Biochemist: The target is a putative pterin-4-alpha-carbinolamine dehydratase from Cellvibrionales: MASNLLNLDCNSDYSNSEKMDSETIATHLAQISGWKLVSSNNESRIVRTFSCQNFKKAIELASKIGAEADRQDHHPSILVEWGKCTVTWWTHALGGLHLNDFIMAKKSEKLALLDT

The starting binder is a nanobody, numbered sequentially along its chain: EVQLVESGGGLVQAGGSLGLSCSASGLDLSYYSLGWYRQAPGKQREFVARISSAGFIRYADTVKGRFTISRDNAKNTVYLQMNSLKPEDTAVYYCSSVNEREGQYWGQGTLVTVSS

The two are predicted to dock like this:
Amino acid sequence: MASNLLNLDCNSDYSNSEKMDSETIATHLAQISGWKLVSSNNESRIVRTFSCQNFKKAIELASKIGAEADRQDHHPSILVEWGKCTVTWWTHALGGLHLNDFIMAKKSEKLALLDT
Amino acid sequence: EVQLVESGGGLVQAGGSLGLSCSASGLDLSYYSLGWYRQAPGKQREFVARISSAGFIRYADTVKGRFTISRDNAKNTVYLQMNSLKPEDTAVYYCSSVNEREGQYWGQGTLVTVSS
């Protein structure tokens, strides 16, 4: 299933899923731009800081990402600062990364590009 | 202890209708995204429908227009109304609850058989 991440929807059936290994993470990272792999409490996460014109624009981007998170029922952490919106994706149920995180990362990129 | 219990499964003729319900004990479903999945013999479990805690609804393409998911938080119950049933809808249907804090729970399943 090497499909365009933007066209996929998140799936919450984790019954036969495991967190991604490093090779799989590297493959999916190649499909998204500006995201860094980080580790927090031995759990892999992906994070990107989007530059914004000011605090108002950063809040607006966070709201758009939040609305999409509600639609997909998969949620990030979001830190808003003046001129910055930092978004972190991971899958709590697996303690690491899942295809959903890369789907949402790609959708976050689109929302940031469309932000006016 | 947490339990999800499906009911309403059975044998139905093609073109007919069947209503499924799933009741929870040991948790408050209002804090969860609720979903229906199904598994036909020899196949992987597949997504059918989801209704999030925020009220967003999504259906699999194969059931869109024929199935309706709803929730009644006061009764701690999620429903799946299945109309215009086809033999390919034959499967064990599972309800699921998930949120980011508590994780994911599954029912034991209820068999739906659609005869031609």
């Amino acid at each position: 299933m090497a499909s365009n991440l933007l066209n996929l929807d998140c799936n919450s059936d984790y019954s036969n899923s495991e967190k991604m290994d490093s090779e799989t993470i590297a493959t999916h990272l190649a499909q998204i731009s500006g995201w860094k792999l980080v580790s927090s409490n031995n759990e892999s996460r992906i994070v990107r800081t989007f530059s914004c014109q000011n605090f108002k624009k950063a809040i607006e981007l966070a709201s758009k990402i939040g609305a999409e998170a509600d639609r997909q029922d998969h949620h990030p952490s979001i830190l808003v600062e003046w001129g910055k919106c930092t978004v972190t994706w991971w899958t709590h149920a697996l303690g690491g990364l899942h295809l959903n995180d890369f789907i949402m990362a790609k959708k976050s990129e689109k929302l940031a590009l469309l932000d006016t | 202890e947490v339990q999800l219990v499906e009911s309403g499964g059975g044998l139905v003729q093609a073109g007919g209708s069947l209503g499924l319900s799933c009741s929870a004990s040991g948790l408050d479903l209002s804090y969860y995204s609720l979903g229906w999945y199904r598994q036909a013999p020899g196949k992987q479990r597949e997504f059918v429908a989801r209704i999030s805690s925020a009220g967003f609804i999504r259906y699999a393409d194969t059931v869109k227009g024929r199935f309706t998911i709803s929730r009644d938080n006061a009764k701690n119950t999620v429903y799946l109304q299945m109309n215009s049933l086809k033999p390919e809808d034959t499967a064990v249907y599972y309800c699921s609850s998930v949120n980011e804090r508590e994780g994911q729970y599954w029912g034991q399943g209820t068999l739906v058989t659609v005869s031609s």

Every structure here, and every rise or fall in affinity, is computed rather than measured.

The first step gives the binder asparagine in place of Ser33 in CDR1 and proline in place of Glu100 in CDR3. What happens?

Structural biologist: Predicted affinity is much lower, so the starting design remains the reference. There, Ser33 hydrogen-bonds to target Asp73, while Glu100 rests against target His75 and bonds to its backbone. The mutant cannot be placed reliably, leaving its contacts unknown.

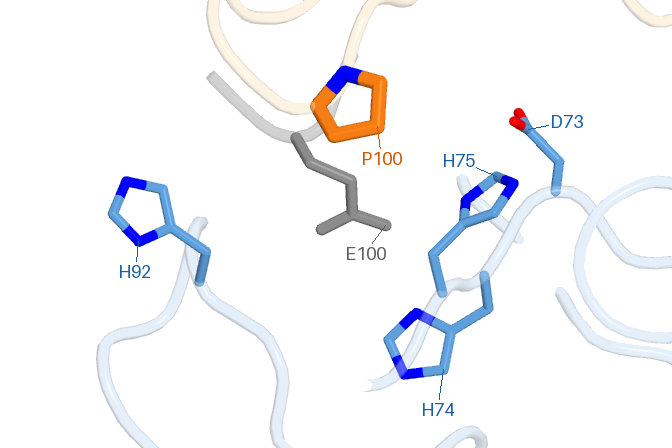
Proline in place of Glu100 near target His74 and His75, with the old side chain gray, the new one orange and target residues blue. Throughout, dashed lines are the polar contacts of just the one model drawn; some don't hold up in repeat predictions, and the text doesn't count them.

Biochemist: What about serine in place of Arg50 and glutamine in place of Phe56, both in CDR2?

Structural biologist: Predicted affinity is lower, and the binding position is uncertain. Arg50 normally bonds to the backbone of target Arg71 and Gln72 and lies against Asp73; Phe56 covers target Asp70 and Arg71. Losing either arginine's reach or the flat ring could be responsible.

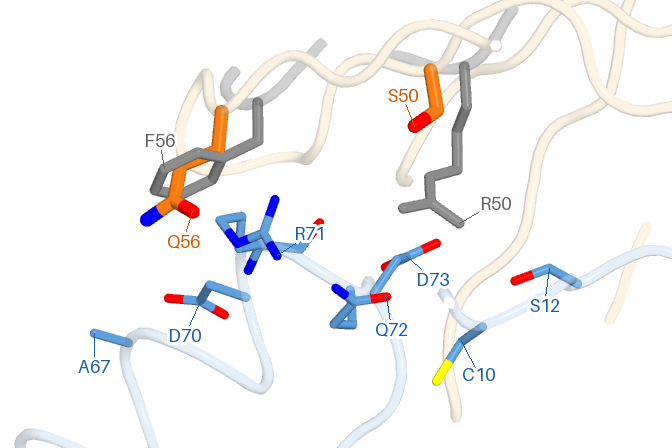
Serine in place of Arg50 and glutamine in place of Phe56, with target Asp70 through Asp73.

Biochemist: And asparagine in place of Ser33 by itself?

Structural biologist: That gives much lower predicted affinity, again without a dependable model. Asparagine can form hydrogen bonds too, so I infer that the space beside target Asp73 suits serine's small hydroxyl better. This mutation could explain the first step without the proline.

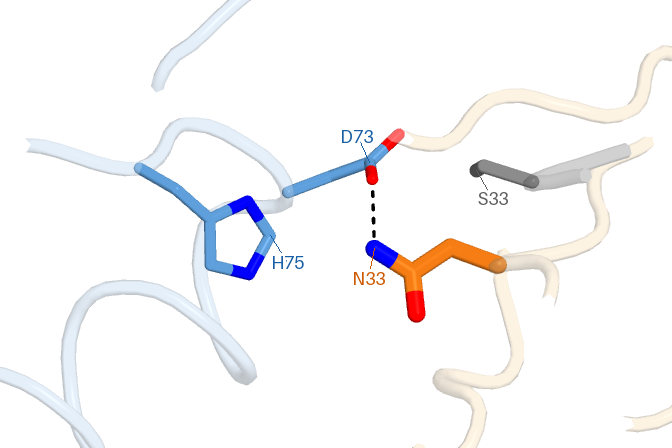
Asparagine in place of Ser33, with target Asp73 and His75.

Biochemist: How about alanine in place of Phe56, with tyrosine in place of Gln104 in CDR3?

Structural biologist: Predicted affinity is far lower, and no clear binding arrangement emerges. The pair removes the ring over target Asp70 and Arg71 and the residue that bonds to target Ser12's backbone. Their effects cannot be separated.

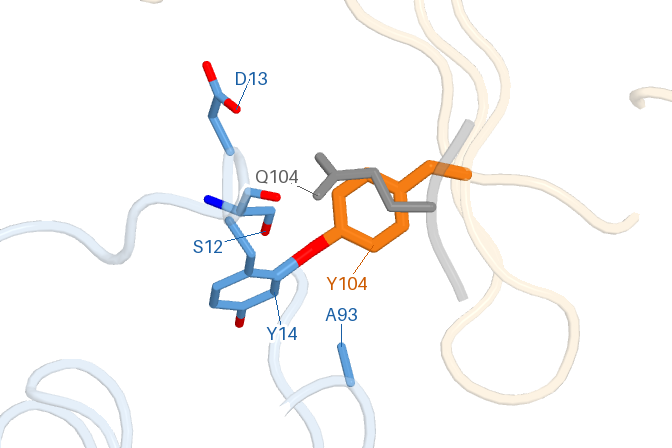
Tyrosine in place of Gln104, with target Ser12, Asp13 and Tyr14.

Biochemist: What does leucine in place of Arg58, in CDR2, do?

Structural biologist: Predicted affinity is higher, making this the new reference. Leucine keeps arginine's close contact with target Asp9 but gives up the salt bridge to it and a bond to the backbone of target Cys10. The binder's Arg50 takes over that backbone bond, releasing target Arg71. An exposed salt bridge often contributes little, and leucine may cover the spot with less flexibility to lose.

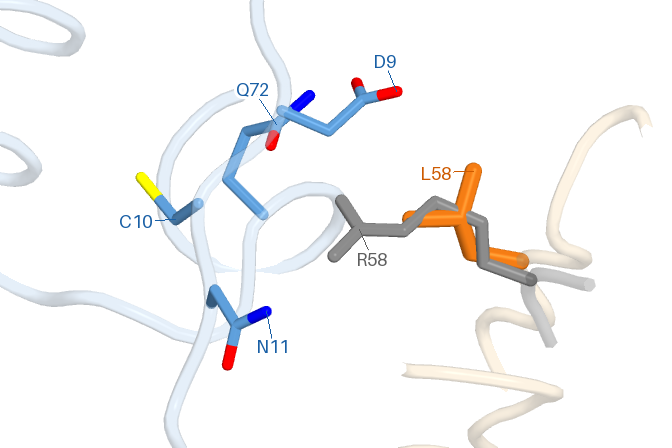
Leucine in place of Arg58, with target Asp9 and Cys10.

Biochemist: Suppose we take lysine in place of Arg50, isoleucine in place of Leu58 and leucine in place of Glu100.

Structural biologist: The result is much lower predicted affinity and an unresolved interface. In the reference, Arg50 bonds to the backbone of target Cys10 and Gln72, Leu58 meets target Asp9, and Glu100 bonds to target His74 and His75. Lysine has fewer hydrogen-bond donors than arginine, isoleucine branches closer to the backbone, and leucine's side chain cannot hydrogen-bond. Any of these might matter.

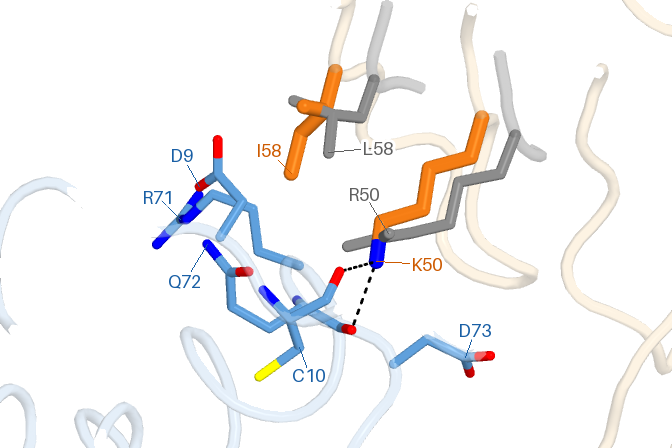
Lysine in place of Arg50 and isoleucine in place of Leu58, with target Asp9, Cys10 and Gln72.

Biochemist: And leucine in place of Phe56 with isoleucine in place of Gln104?

Structural biologist: Predicted affinity is again far lower, with no trustworthy placement. Leucine lacks the flat face offered to target Asp70 and Arg71, and isoleucine lacks the amide of the glutamine bonded to target Ser12. Greasy side chains alone apparently aren't enough.

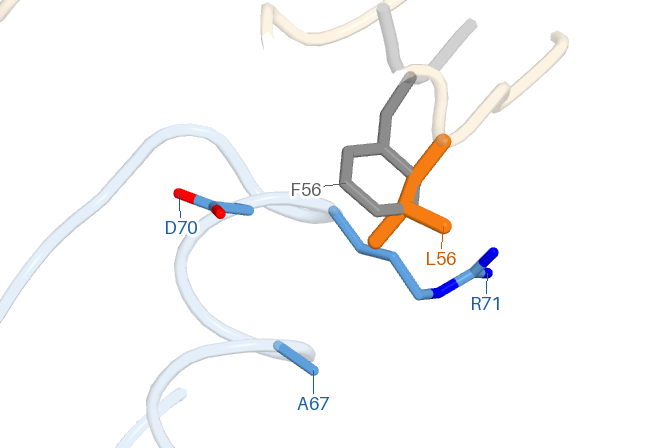
Leucine in place of Phe56, with target Ala67, Asp70 and Arg71.

Biochemist: What comes of aspartate in place of Ser52, in CDR2?

Structural biologist: Much lower predicted affinity. Serine only grazes target Asp70 and Asp73. The mutant's position is uncertain, but a negative charge beside those carboxylates would plausibly be repelled. Even a light contact can restrict what fits.

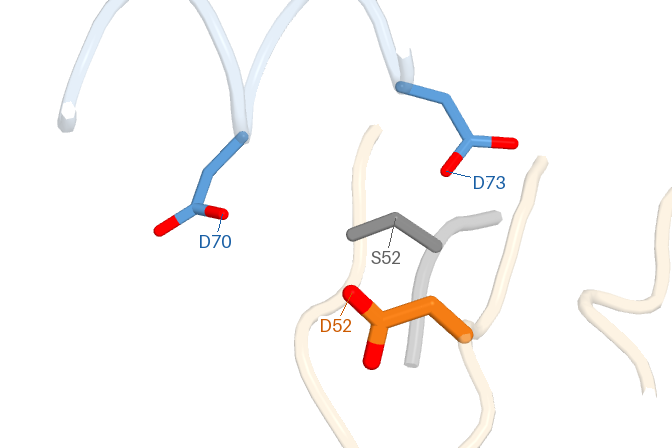
Aspartate in place of Ser52, with target Asp70 and Asp73.

Biochemist: And valine in place of Leu58?

Structural biologist: Predicted affinity is far lower. Valine loses the contact with target Asp9 and merely brushes target Arg71, while the binder's Arg50 swaps its bond from the backbone of target Cys10 back to that of Arg71. Both arginine and leucine reach Asp9, so valine is probably too short.

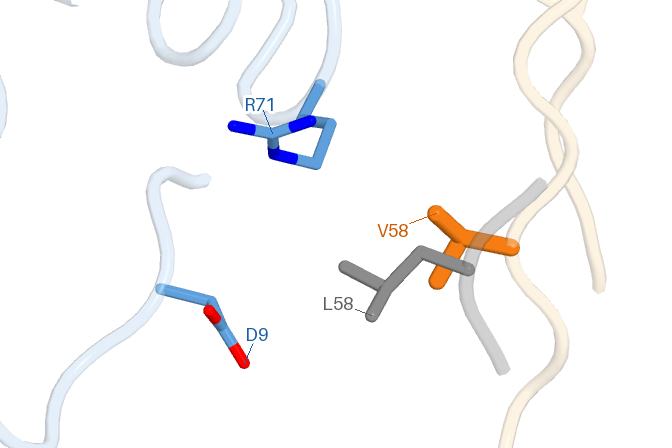
Valine in place of Leu58, with target Asp9 and Arg71.

Biochemist: How does the binder fare with tyrosine in place of Phe56 and histidine in place of Val98, in CDR3?

Structural biologist: Predicted affinity is higher, and both mutations enter the reference. Tyrosine keeps the ring over the target helix at Asp70 and Arg71 and extends to Ala67. Where valine skimmed target Ser12 and Asp73, histidine presses against Asp73 and hydrogen-bonds to it. The binder's Ser33 trades its own bond to Asp73 for close contact, Arg50 regains the backbone of target Arg71, and Trp106 loses a bond to target Ser15. Either mutation could supply the gain.

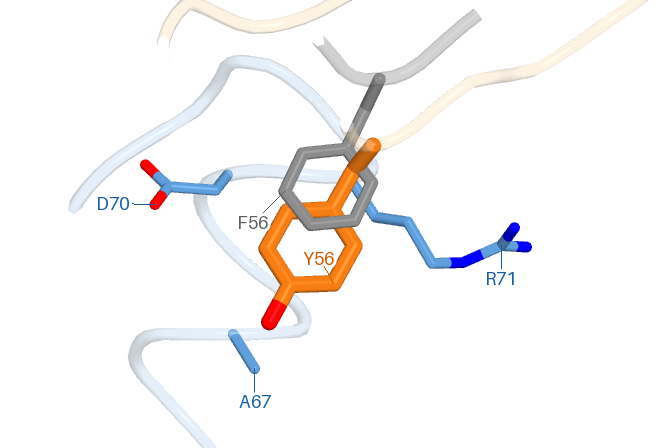
Tyrosine in place of Phe56, with target Ala67, Asp70 and Arg71.

Biochemist: What about isoleucine in place of Tyr56 and leucine in place of Gln104?

Structural biologist: Predicted affinity comes out lower. Isoleucine retains tyrosine's partners, and leucine settles against target Asp13, which glutamine only skirted. But the binder's framework loses its hold nearby: Tyr37 leaves Asp13, and Arg45 loses its salt bridge to Asp13 and its bond to target Ser15. Leucine may be displacing that polar network.

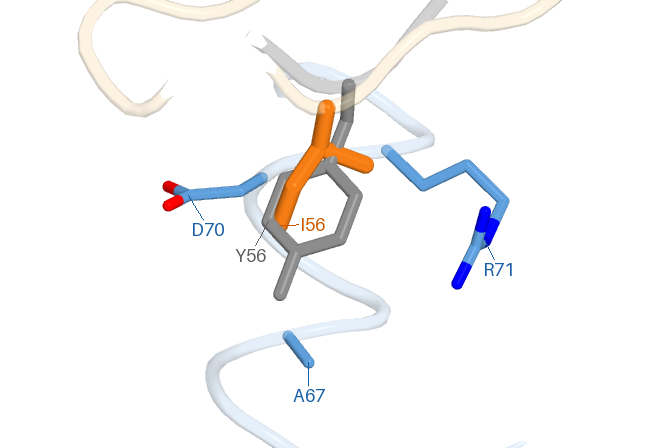
Isoleucine in place of Tyr56, with target Ala67, Asp70 and Arg71.

Biochemist: Within CDR2, what about phenylalanine in place of Ala54, leucine in place of Tyr56 and threonine in place of Ile57?

Structural biologist: Together they give lower predicted affinity. Phenylalanine makes fuller contact with target Asp70 than alanine, but leucine keeps only target Arg71, losing Ala67 and Asp70. Threonine, like isoleucine, hardly meets Arg71. A ring at 54 apparently doesn't make up for removing the one at 56.

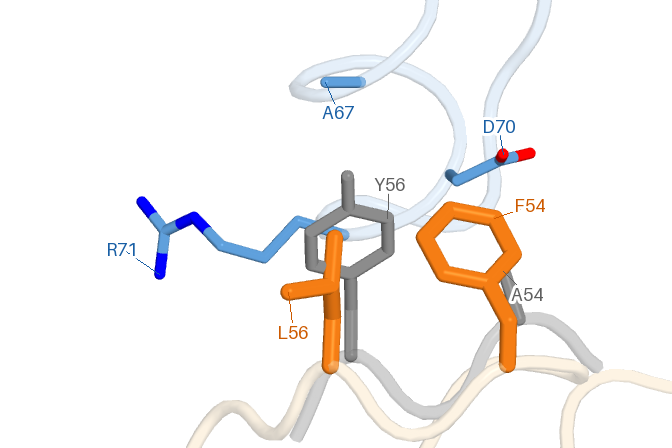
Phenylalanine in place of Ala54 and leucine in place of Tyr56, with target Ala67, Asp70 and Arg71.

Biochemist: And aspartate in place of Arg50?

Structural biologist: Predicted affinity is much lower, and the complex has no reliable geometry. Arginine bonds to the backbone of target Arg71 and Gln72 and lies along Gln72 and Asp73. Aspartate is short, cannot donate to backbone carbonyls and would bring negative charge near Asp73, all likely reasons for the loss.

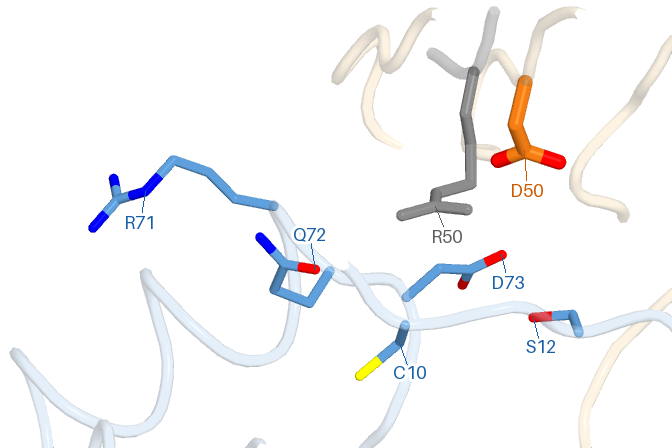
Aspartate in place of Arg50, with target Arg71, Gln72 and Asp73.

Biochemist: What follows from threonine in place of Ala54 and tyrosine in place of Arg101, in CDR3?

Structural biologist: Higher predicted affinity, so the reference takes both. Threonine meets target Asp70 as lightly as alanine did. Tyrosine just reaches target His92, whereas arginine had no lasting partner. The binder's Glu100 also gains a hydrogen bond and close contact with target His74. Perhaps CDR3 sits better, though neither mutation is tested alone.

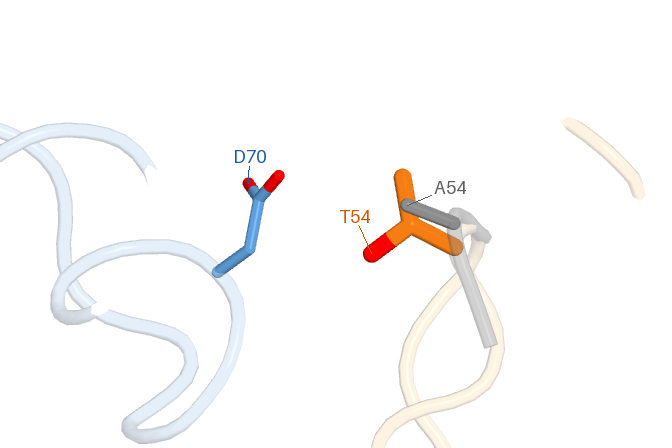
Threonine in place of Ala54, with target Asp70.

Biochemist: Now take arginine in place of Ser33, leucine in place of His98 and leucine in place of Tyr101.

Structural biologist: Predicted affinity is far lower, with no convincing placement. In this reference, Ser33 and His98 both bond to target Asp73, and Tyr101 lies near target His92. Arginine's charge would suit Asp73, but its bulk may not, and leucine cannot replace histidine's bond. The blame can't be assigned to one mutation.

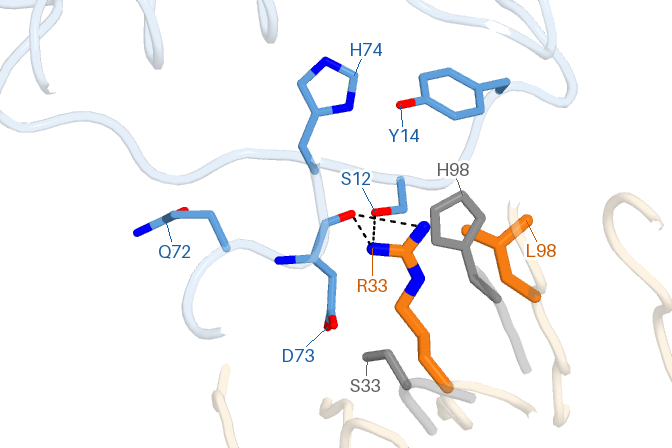
Arginine in place of Ser33 and leucine in place of His98, with target Ser12 and Asp73.

Biochemist: How about isoleucine in place of Leu29, in CDR1, and leucine in place of Thr54?

Structural biologist: Here predicted affinity is lower. Position 29 has no persistent target contact either way. Leucine leans on target Asp70 more than threonine did, and the binder's Tyr101 closes on target His92, but its Ser33 and His98 no longer sit snugly against target Asp73. Bulk at 54 may shift the binder off that residue.

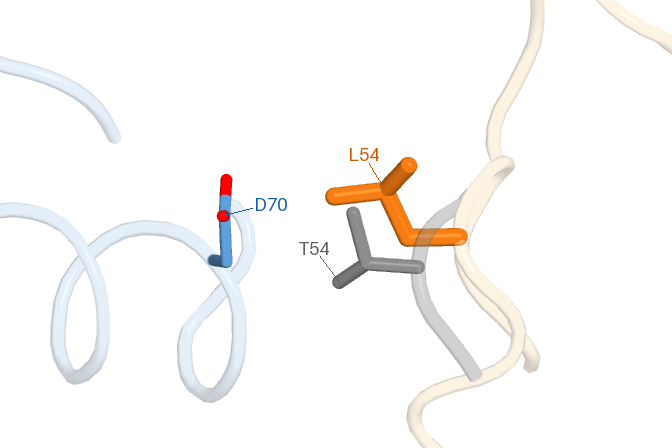
Leucine in place of Thr54, with target Asp70.

Biochemist: And threonine in place of Ser52, aspartate in place of Glu100 and arginine in place of Glu102, in CDR3?

Structural biologist: Predicted affinity is higher, and this becomes the reference. Threonine lightly meets target Arg71 and Asp73 as well as serine's partner, Asp70. Aspartate preserves glutamate's bonds to target His74 and the His75 backbone, and the binder's Tyr101 now rests against target His92. Position 102 stays clear of the target, though its charge reversal might suit this acidic surface. The contacts don't single out a cause.

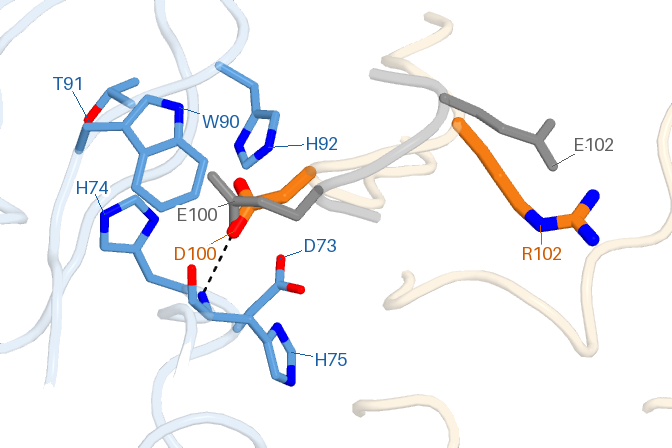
Aspartate in place of Glu100 and arginine in place of Glu102, with target His74, His75 and His92.

Biochemist: What about lysine in place of Ser33, histidine in place of Tyr56 and threonine in place of Leu58?

Structural biologist: Predicted affinity is much lower, and the binder's position is unclear. The mutations alter the residues facing target Asp73, the helix at Asp70 and Arg71, and Asp9, respectively. Lysine may crowd its site, histidine offers a smaller ring, and threonine is as short as valine.

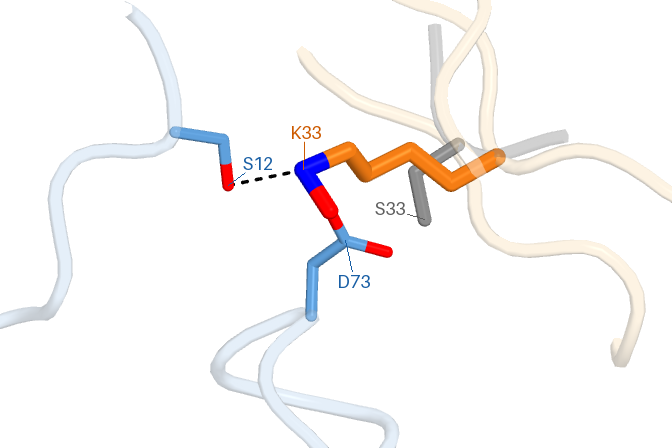
Lysine in place of Ser33, with target Ser12 and Asp73.

Biochemist: Which design comes out best overall?

Structural biologist: The reference carrying Thr52, Thr54, Tyr56, Leu58, His98, Asp100, Tyr101 and Arg102. It has a confidently modelled interface and much higher predicted affinity than the start: EVQLVESGGGLVQAGGSLGLSCSASGLDLSYYSLGWYRQAPGKQREFVARITSTGYILYADTVKGRFTISRDNAKNTVYLQMNSLKPEDTAVYYCSSHNDYRGQYWGQGTLVTVSS

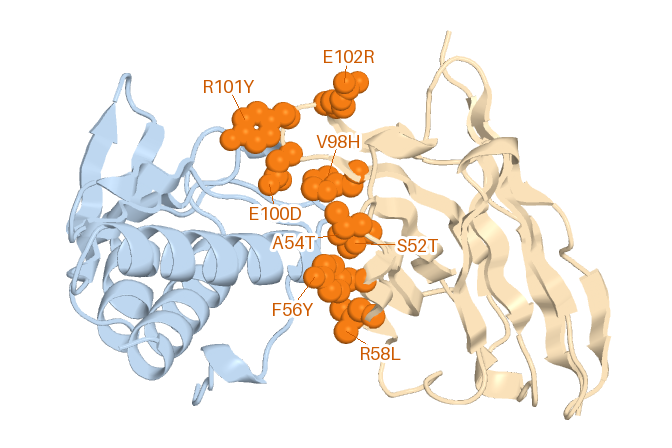
The final complex, with the target pale blue, the binder pale orange and side chains that differ from the start as orange spheres.

Biochemist: So what does this target want from a binder?

Structural biologist: The predictions favor hydrogen-bonding partners around target Asp73: a small serine at binder position 33, histidine at 98, and arginine at 50 reaching the neighboring backbone. They favor phenylalanine or tyrosine at 56 over the target helix, leucine at 58 against target Asp9, an acidic residue at 100 beside target His74 and His75, and tyrosine at 101 against target His92. The binder's Tyr37, Arg45, Gln104 and Trp106 hold the target loop from Ser12 to Ser15.

They disfavor asparagine at 33, aspartate at 50 or 52, and valine at 58, each tested alone. With less certainty, because other mutations came along, they also argue against long basic residues at 33, bulk at 54, and hydrophobic or aromatic replacements for Gln104.